The target is an NYN domain-containing protein from an unclassified member of the Caudoviricetes, the tailed phages. The site considered here is a surface of β-strands and adjoining loops, with both hydrophobic and charged side chains.

Target sequence: MKDYINTSHGNAVIERPREDAQNARVYVSLDSDLAILMPQVERLARERGVISILIETRTTRLEIPSLTELGYTYVRSKPNNKVLMAKILK

The starting design was a 68-residue minibinder that the prediction could not place on the target with any confidence.

Starting sequence: MSEEEERRAAMRRIIEFLEQLAPERSTEDLYELKRWFTRDEDGEEFDAEVVEELERILDRMIRERDAA

Predicted starting complex, target first:
């Protein structure tokens, strides 16, 4: 299941493994303005019944500080300079 | 920090996250989260022993939730 958000501040995909899933993986386009984009992503995710979001991003991008300010928690590093971050929506 | 210390820190963060969710989530959703935390798109996982320990901890969390 995929939901799309396309704005002038960036694009996002909300991917759920099932229609009733409460976990979503979120992908965001390069150079997105996360402070503007992510609240919209989170609003749509809540409308779909999602209560936790997982984001995988690369450590070479400046998105990590922005996501931290938005309430995302660093979970672990992955191969290929990737980082997994997660947030519980409430 | 050593590789082992980093893996243990990651495991603690995953456990903490799952504990916050266990009262409100289905068993299927909790195992899906464990899988997402421990695998990447290339199919690599944490060390098998770490993954097994996380599974035991998650099973315990679910049993305790269901018994309450």
């Amino acid at each position: 299941m995929k939901d799309y958000i396309n704005t002038s501040h960036g694009n996002a995909v909300i991917e759920r493994p099932r229609e009733d899933a409460q976990n979503a993986r979120v992908y965001v386009s390069l150079d997105s303005d996360l402070a503007i984009l992510m609240p919209q992503v989170e609003r749509l995710a809540r409308e779909r019944g999602v209560i936790s979001i997982l984001i995988e991003t690369r450590t070479t991008r400046l998105e990590i500080p922005s996501l931290t300010e938005l309430g995302y928690t660093y979970v672990r590093s992955k191969p290929n300079n990737k980082v997994l971050m997660a947030k519980i929506l409430k | 920090m050593s590789e082992e210390e980093e893996r243990r820190a990651a495991m603690r963060r995953i456990i903490e996250f799952l504990e916050q969710l266990a009262p409100e989530r289905s068993t299927e959703d909790l195992y899906e989260l464990k899988r997402w935390f421990t695998r990447d798109e290339d199919g690599e996982e944490f060390d098998a022993e770490v993954v097994e320990e996380l599974e035991r901890i998650l099973d315990r969390m679910i049993r305790e939730r269901d018994a309450a």

All structures and outcomes here were computed, so each verdict reflects a predicted interface rather than a laboratory measurement. Every trial made replacements in the best binder so far, called the parent.

## Trial 1: R25A

R25A, in the loop between the binder's first and second helices, ranked far better and became the parent. The binder now had a well-defined position, with Ala25 just grazing target Gln22 and Ile51. So light a contact suggests that the gain came from removing an arginine that did not suit this spot.

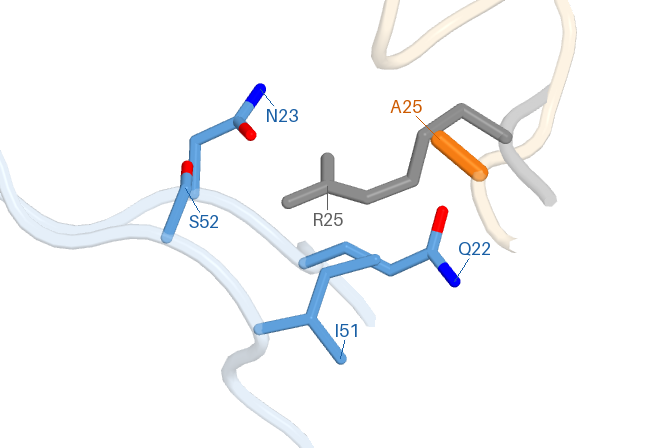
R25A, with the old side chain in gray, the new one in orange, and target Gln22, Asn23, Ile51 and Ser52 in blue. Only one of the repeated predictions is pictured each time, with dashes for its possible hydrogen bonds; the description keeps to bonds found in a majority of the models.

## Trial 2: A22L and S26R

A22L with S26R came out ahead in the prediction, and both were carried forward. Binder position 22, in helix 1, made no lasting contact before or after. In the loop, Arg26 kept the serine's backbone hydrogen bond to target Gln22, packed against that residue, and formed a salt bridge with target Asp20 and a hydrogen bond to its backbone. These gains plausibly outweighed the nearby positive charge of target Arg18 and the loss of binder Leu21's contact with target Ser52, though neither replacement was tested alone.

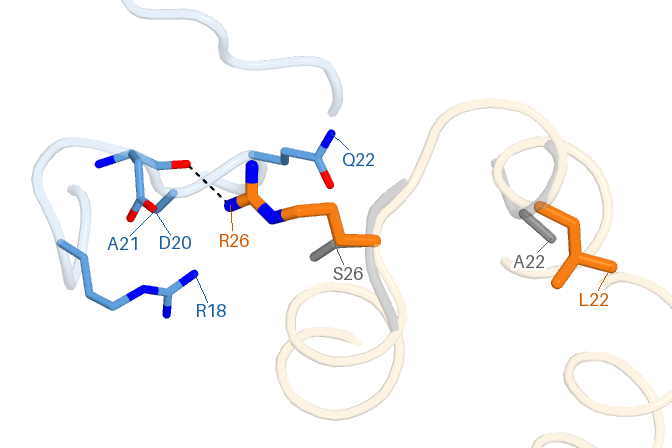
S26R and A22L, shown with target Arg18, Asp20, Ala21 and Gln22.

## Trial 3: R26S and E44V

R26S with E44V was disfavored by the calculation, so the parent stayed. Serine retained the backbone bond to target Gln22 but gave up target Asp20, while the loop valine lost the glutamate's faint contact with target Pro79. Binder Asp40 now met Pro79, and binder Glu41 came near the like-charged target Glu56. The result fits a useful role for Arg26 without isolating it.

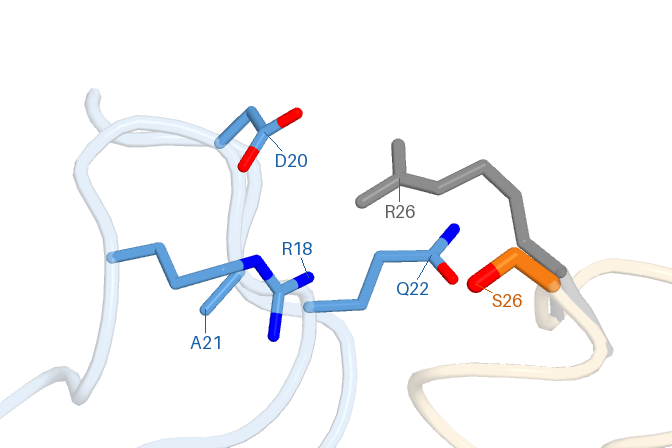
R26S beside target Arg18, Asp20, Ala21 and Gln22.

## Trial 4: F37M

F37M ranked about level with the parent and was not kept. In binder helix 2, Phe37 had rested against target Leu54, Val75, Leu84 and Ala86. Methionine reached only Val75 and Leu84, but preserved the backbone hydrogen bond to target Arg76. This hydrophobic patch apparently did not require an aromatic ring.

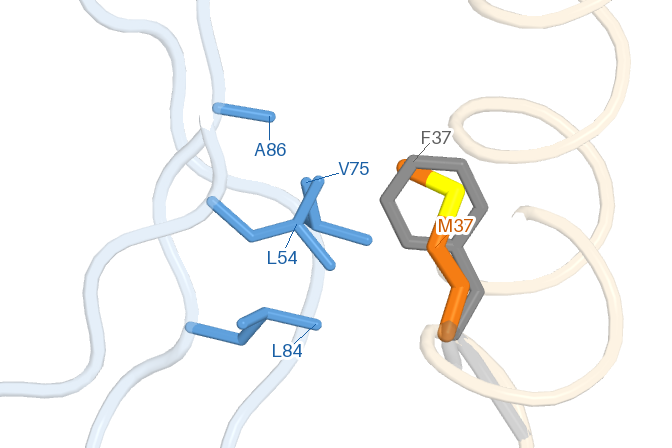
F37M with target Leu54, Val75, Leu84 and Ala86.

## Trial 5: D29S and L33W

D29S and L33W, both in helix 2, ranked far worse and were discarded. Ser29 still hydrogen-bonded to target Gln22 and Asn23, but lacked the aspartate's salt bridge to target Arg18. Trp33 extended the leucine's packing on target Asn23 and Leu54 to Ser52 and Ile53 and added hydrogen bonds, while binder Phe37 lost target Leu84. The missing charge, a bulky ring shifting the helix, or both could have been responsible.

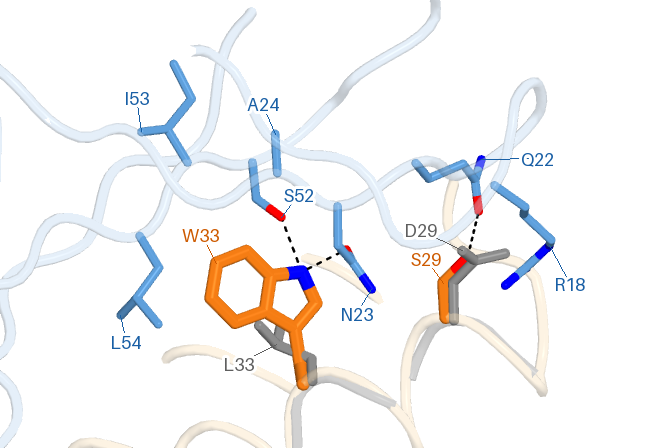
L33W and D29S among target Arg18, Gln22, Asn23, Ser52 and Leu54.

## Trial 6: E44D and F46L

E44D with F46L left the prediction essentially unchanged, and the parent stood. Both lie in the binder loop after helix 2. Asp44 sat more firmly against target Pro79 than the glutamate had, and Leu46 took over the phenylalanine's packing against target Arg76. Each preserved the general character of the residue it replaced.

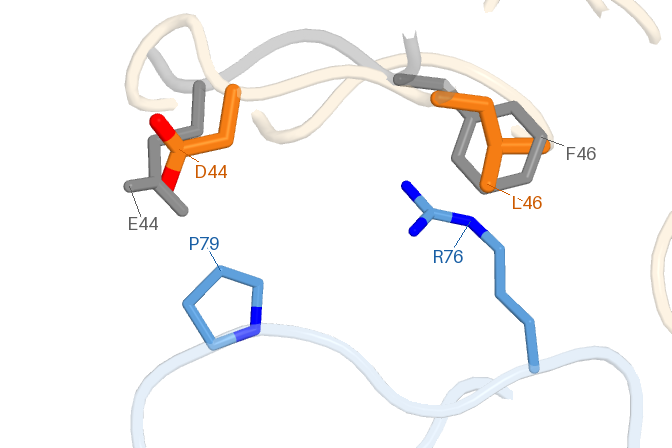
E44D and F46L near target Arg76 and Pro79.

## Trial 7: A25M and F37M

The calculation neither favored nor disfavored A25M with F37M, and the pair was set aside. Met25 packed against target Gln22, Asn23 and Ile51, where alanine had hardly made contact, and Met37 again held target Val75 and Leu84. Since a long neutral side chain fitted at position 25, the original arginine's problem may have been charge more than size.

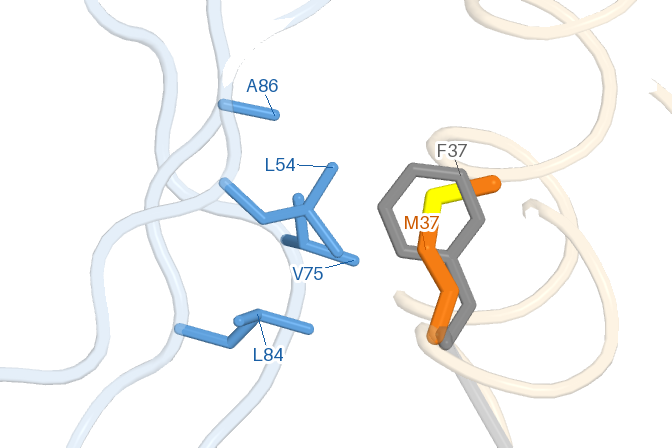
F37M facing target Leu54, Val75, Leu84 and Ala86.

## Trial 8: E44H and F46Y

E44H with F46Y came out about even, leaving the parent in place. His44 lost the light contact with target Pro79, Tyr46 lay against target Arg76 as phenylalanine had, and binder Glu41 approached target Glu56. Contact from position 44 therefore seemed dispensable, which makes R26S the likelier cause of the decline in trial 3.

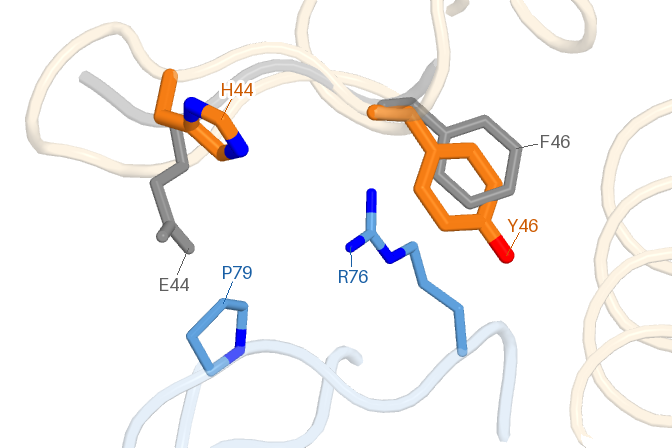
F46Y and E44H alongside target Arg76 and Pro79.

## Trial 9: F17Y and F46Y

With F17Y and F46Y, predicted affinity held steady, and neither was adopted. In helix 1, Tyr17 kept the phenylalanine's packing against target Ser52, Ala86, Lys87 and Ile88, and added hydrogen bonds to Ser52 and the Lys87 backbone. Tyr46 stayed on target Arg76. The new bonds may only have repaid the cost of taking a hydroxyl out of water.

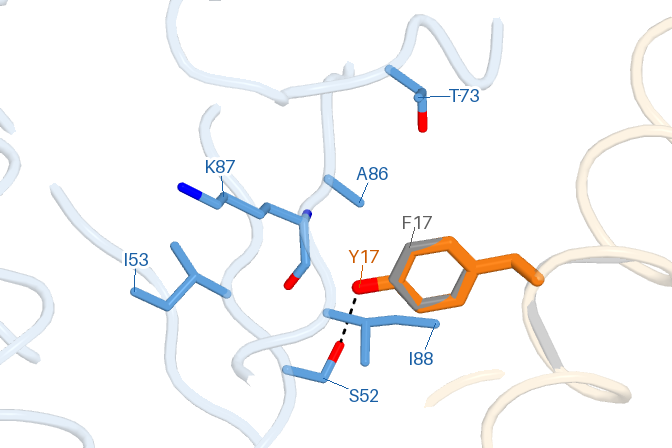
F17Y among target Ser52, Ala86, Lys87 and Ile88.

## Trial 10: R13W and R26E

R13W with R26E fell far behind in the prediction and was dropped. The binder could no longer be placed reliably. In the parent, Arg13 of helix 1 had packed against target Tyr74 and Val75 and hydrogen-bonded to the Val75 backbone, while Arg26 had paired with target Asp20. Glutamate would be expected to repel that aspartate, and tryptophan may not reproduce arginine's flexible reach, but the effects cannot be separated.

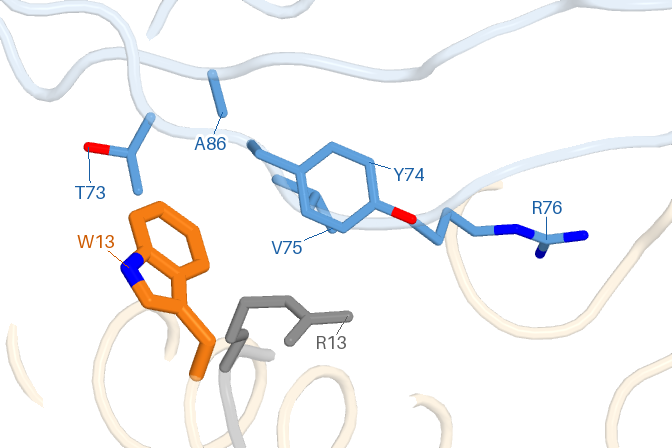
R13W with target Thr73, Tyr74, Val75, Arg76 and Ala86.

## Trial 11: E32K

Predicted affinity decreased with E32K, so the parent was retained. Glu32, in helix 2, had made a salt bridge to target Arg18 and a hydrogen bond to target Asn23, whereas lysine found no stable partner. As a lone replacement, this was the cleanest evidence that the surface around Arg18 favors an acidic residue.

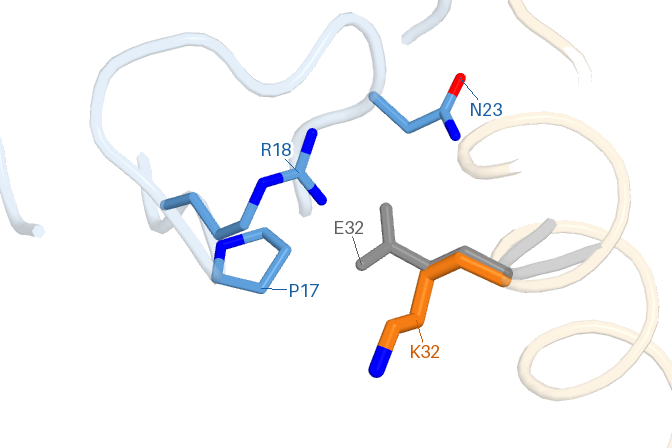
E32K next to target Pro17, Arg18 and Asn23.

## Trial 12: F17I and E41G

F17I with E41G ranked much like the parent and did not replace it. Of the phenylalanine's contacts, Ile17 kept only target Ile88, and Gly41 gave up a loop salt bridge to target Arg25. Nearby, binder Arg39 gained backbone hydrogen bonds to target Arg76 and Lys78, and binder Asp40 exchanged packing against Lys78 for a salt bridge with Arg76. These new loop contacts may have offset the losses.

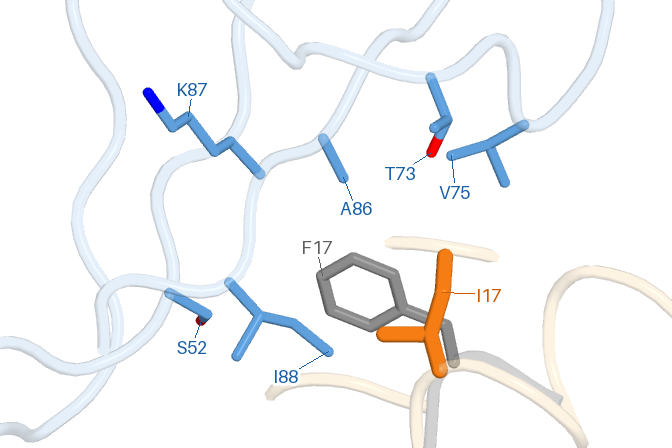
F17I with target Ser52, Ala86, Lys87 and Ile88.

## Trial 13: F37M and E45P

F37M with E45P was favored by the calculation and became the parent. Met37 behaved as before, and loop position 45 had no persistent target contact as either residue. Binder Arg39 gained a backbone hydrogen bond to target Arg76, while binder Asp40 formed a salt bridge with Arg76 and moved its packing from target Lys78 to Pro79. Binder Arg13 stopped packing against target Val75.

F37M alone had been neutral, which points to the proline, by itself or with methionine, perhaps through stiffening of the loop. Similar loop contacts brought no net gain in trial 12, so contacts alone do not explain the result.

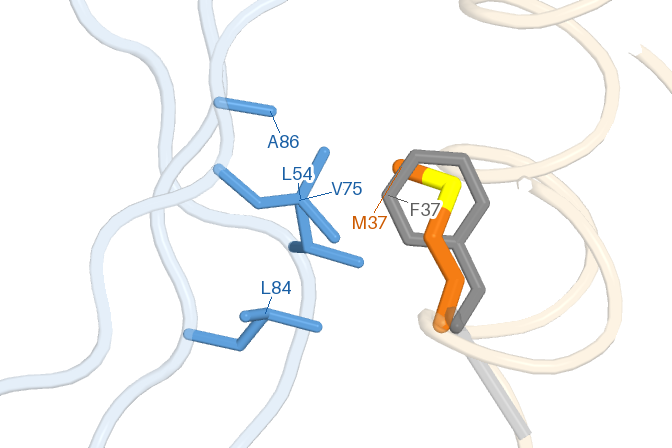
F37M against target Leu54, Val75, Leu84 and Ala86.

## Trial 14: R26S and W36D

R26S with W36D ranked far worse and was not carried forward. The prediction gave no dependable arrangement of the complex. Trp36, in helix 2, had covered target Pro17, Asn23, Ala24, Arg25 and Leu54, a surface that a small, charged aspartate could hardly fill. R26S also removed the partner for target Asp20, but the milder decline in trial 3 suggests that losing the tryptophan mattered considerably.

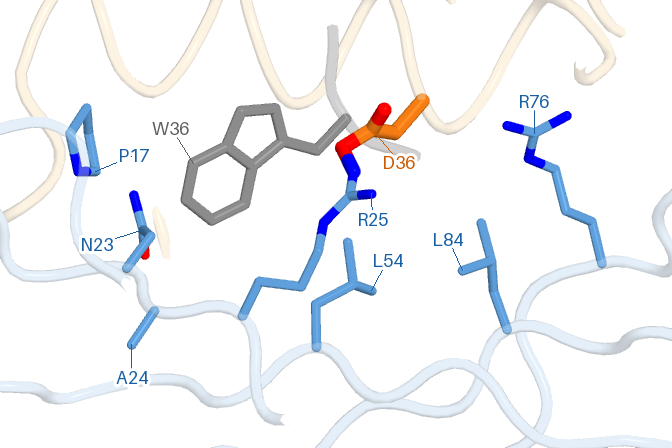
W36D with target Pro17, Asn23, Ala24, Arg25 and Leu54.

## Trial 15: E28Q and F46Y

E28Q with F46Y came out behind in the prediction, and the parent remained. In helix 2, Gln28 still touched target Arg18 but lacked the glutamate's salt bridge. Tyr46 stayed against target Arg76, and binder Arg13 and Leu21 regained packing against target Val75 and Ser52, respectively. Because F46Y had appeared earlier in neutral pairs, the lost charge is the more probable cause.

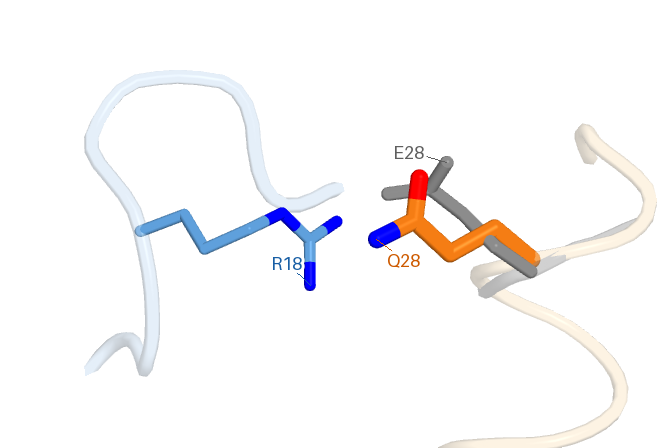
E28Q beside target Arg18.

## Trial 16: A25E and E28R

The calculation strongly disfavored A25E with E28R, and both were discarded. The binder's placement became uncertain, leaving no new contacts to interpret. Arginine at position 28 would set a positive charge against target Arg18, where a salt bridge had been, and glutamate at position 25 would bring a charge close to the hydrophobic target Ile51. Either could have contributed.

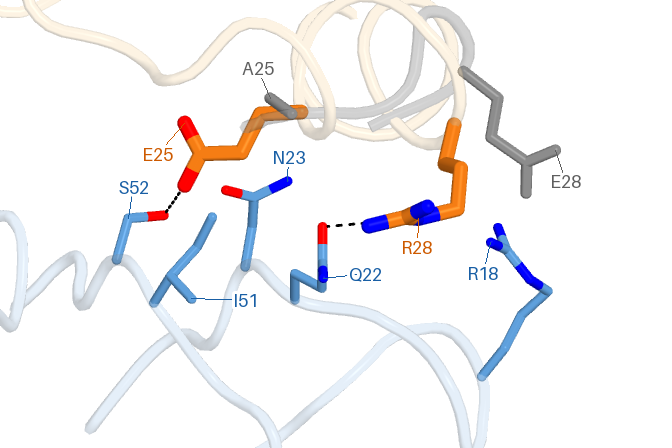
A25E and E28R with target Arg18, Gln22, Asn23, Ile51 and Ser52.

## The resulting design

The best design overall came from trial 13. It carried A22L, R25A, S26R, F37M and E45P, had a confidently predicted interface, and ranked far better than the start.

Final sequence: MSEEEERRAAMRRIIEFLEQLLPEARTEDLYELKRWMTRDEDGEPFDAEVVEELERILDRMIRERDAA

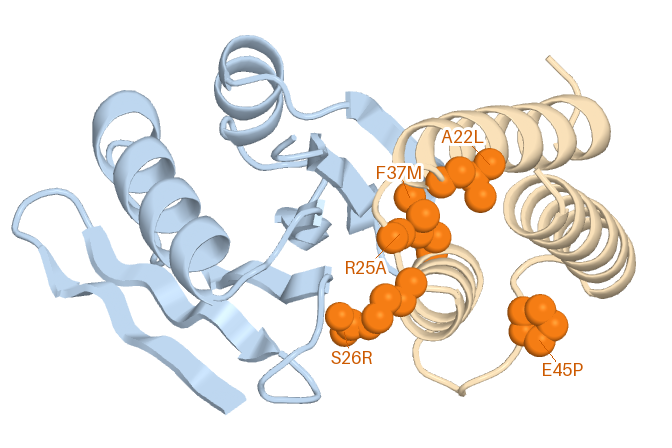
The whole final complex, with the target in pale blue, the binder in pale orange, and side chains that differ from the start as orange spheres.

## What this target wants from a binder

The predictions favor acidic side chains at binder positions 28, 29 and 32, gathered around target Arg18, and an arginine at position 26 to reach target Asp20. Beside these charges, they favor a hydrophobic face on helix 2: leucine at 33, a broad tryptophan at 36, and methionine or phenylalanine at 37 over target Val75 and Leu84. From helix 1, Arg13 bonded to the target Val75 backbone, and position 17 met target Ile88 as phenylalanine, tyrosine or isoleucine.

In the binder loops, the calculation preferred an uncharged residue at 25 and, alongside Met37, proline at 45. Positions 44 and 46 were permissive, with leucine or an aromatic ring at 46 resting on target Arg76. The predictions argue against arginine at 25 and against neutralizing or reversing the acids facing Arg18. With less certainty, since these replacements came in pairs, they also discourage glutamate at 25, tryptophan at 13 or 33, and the loss of binder Arg26 or Trp36.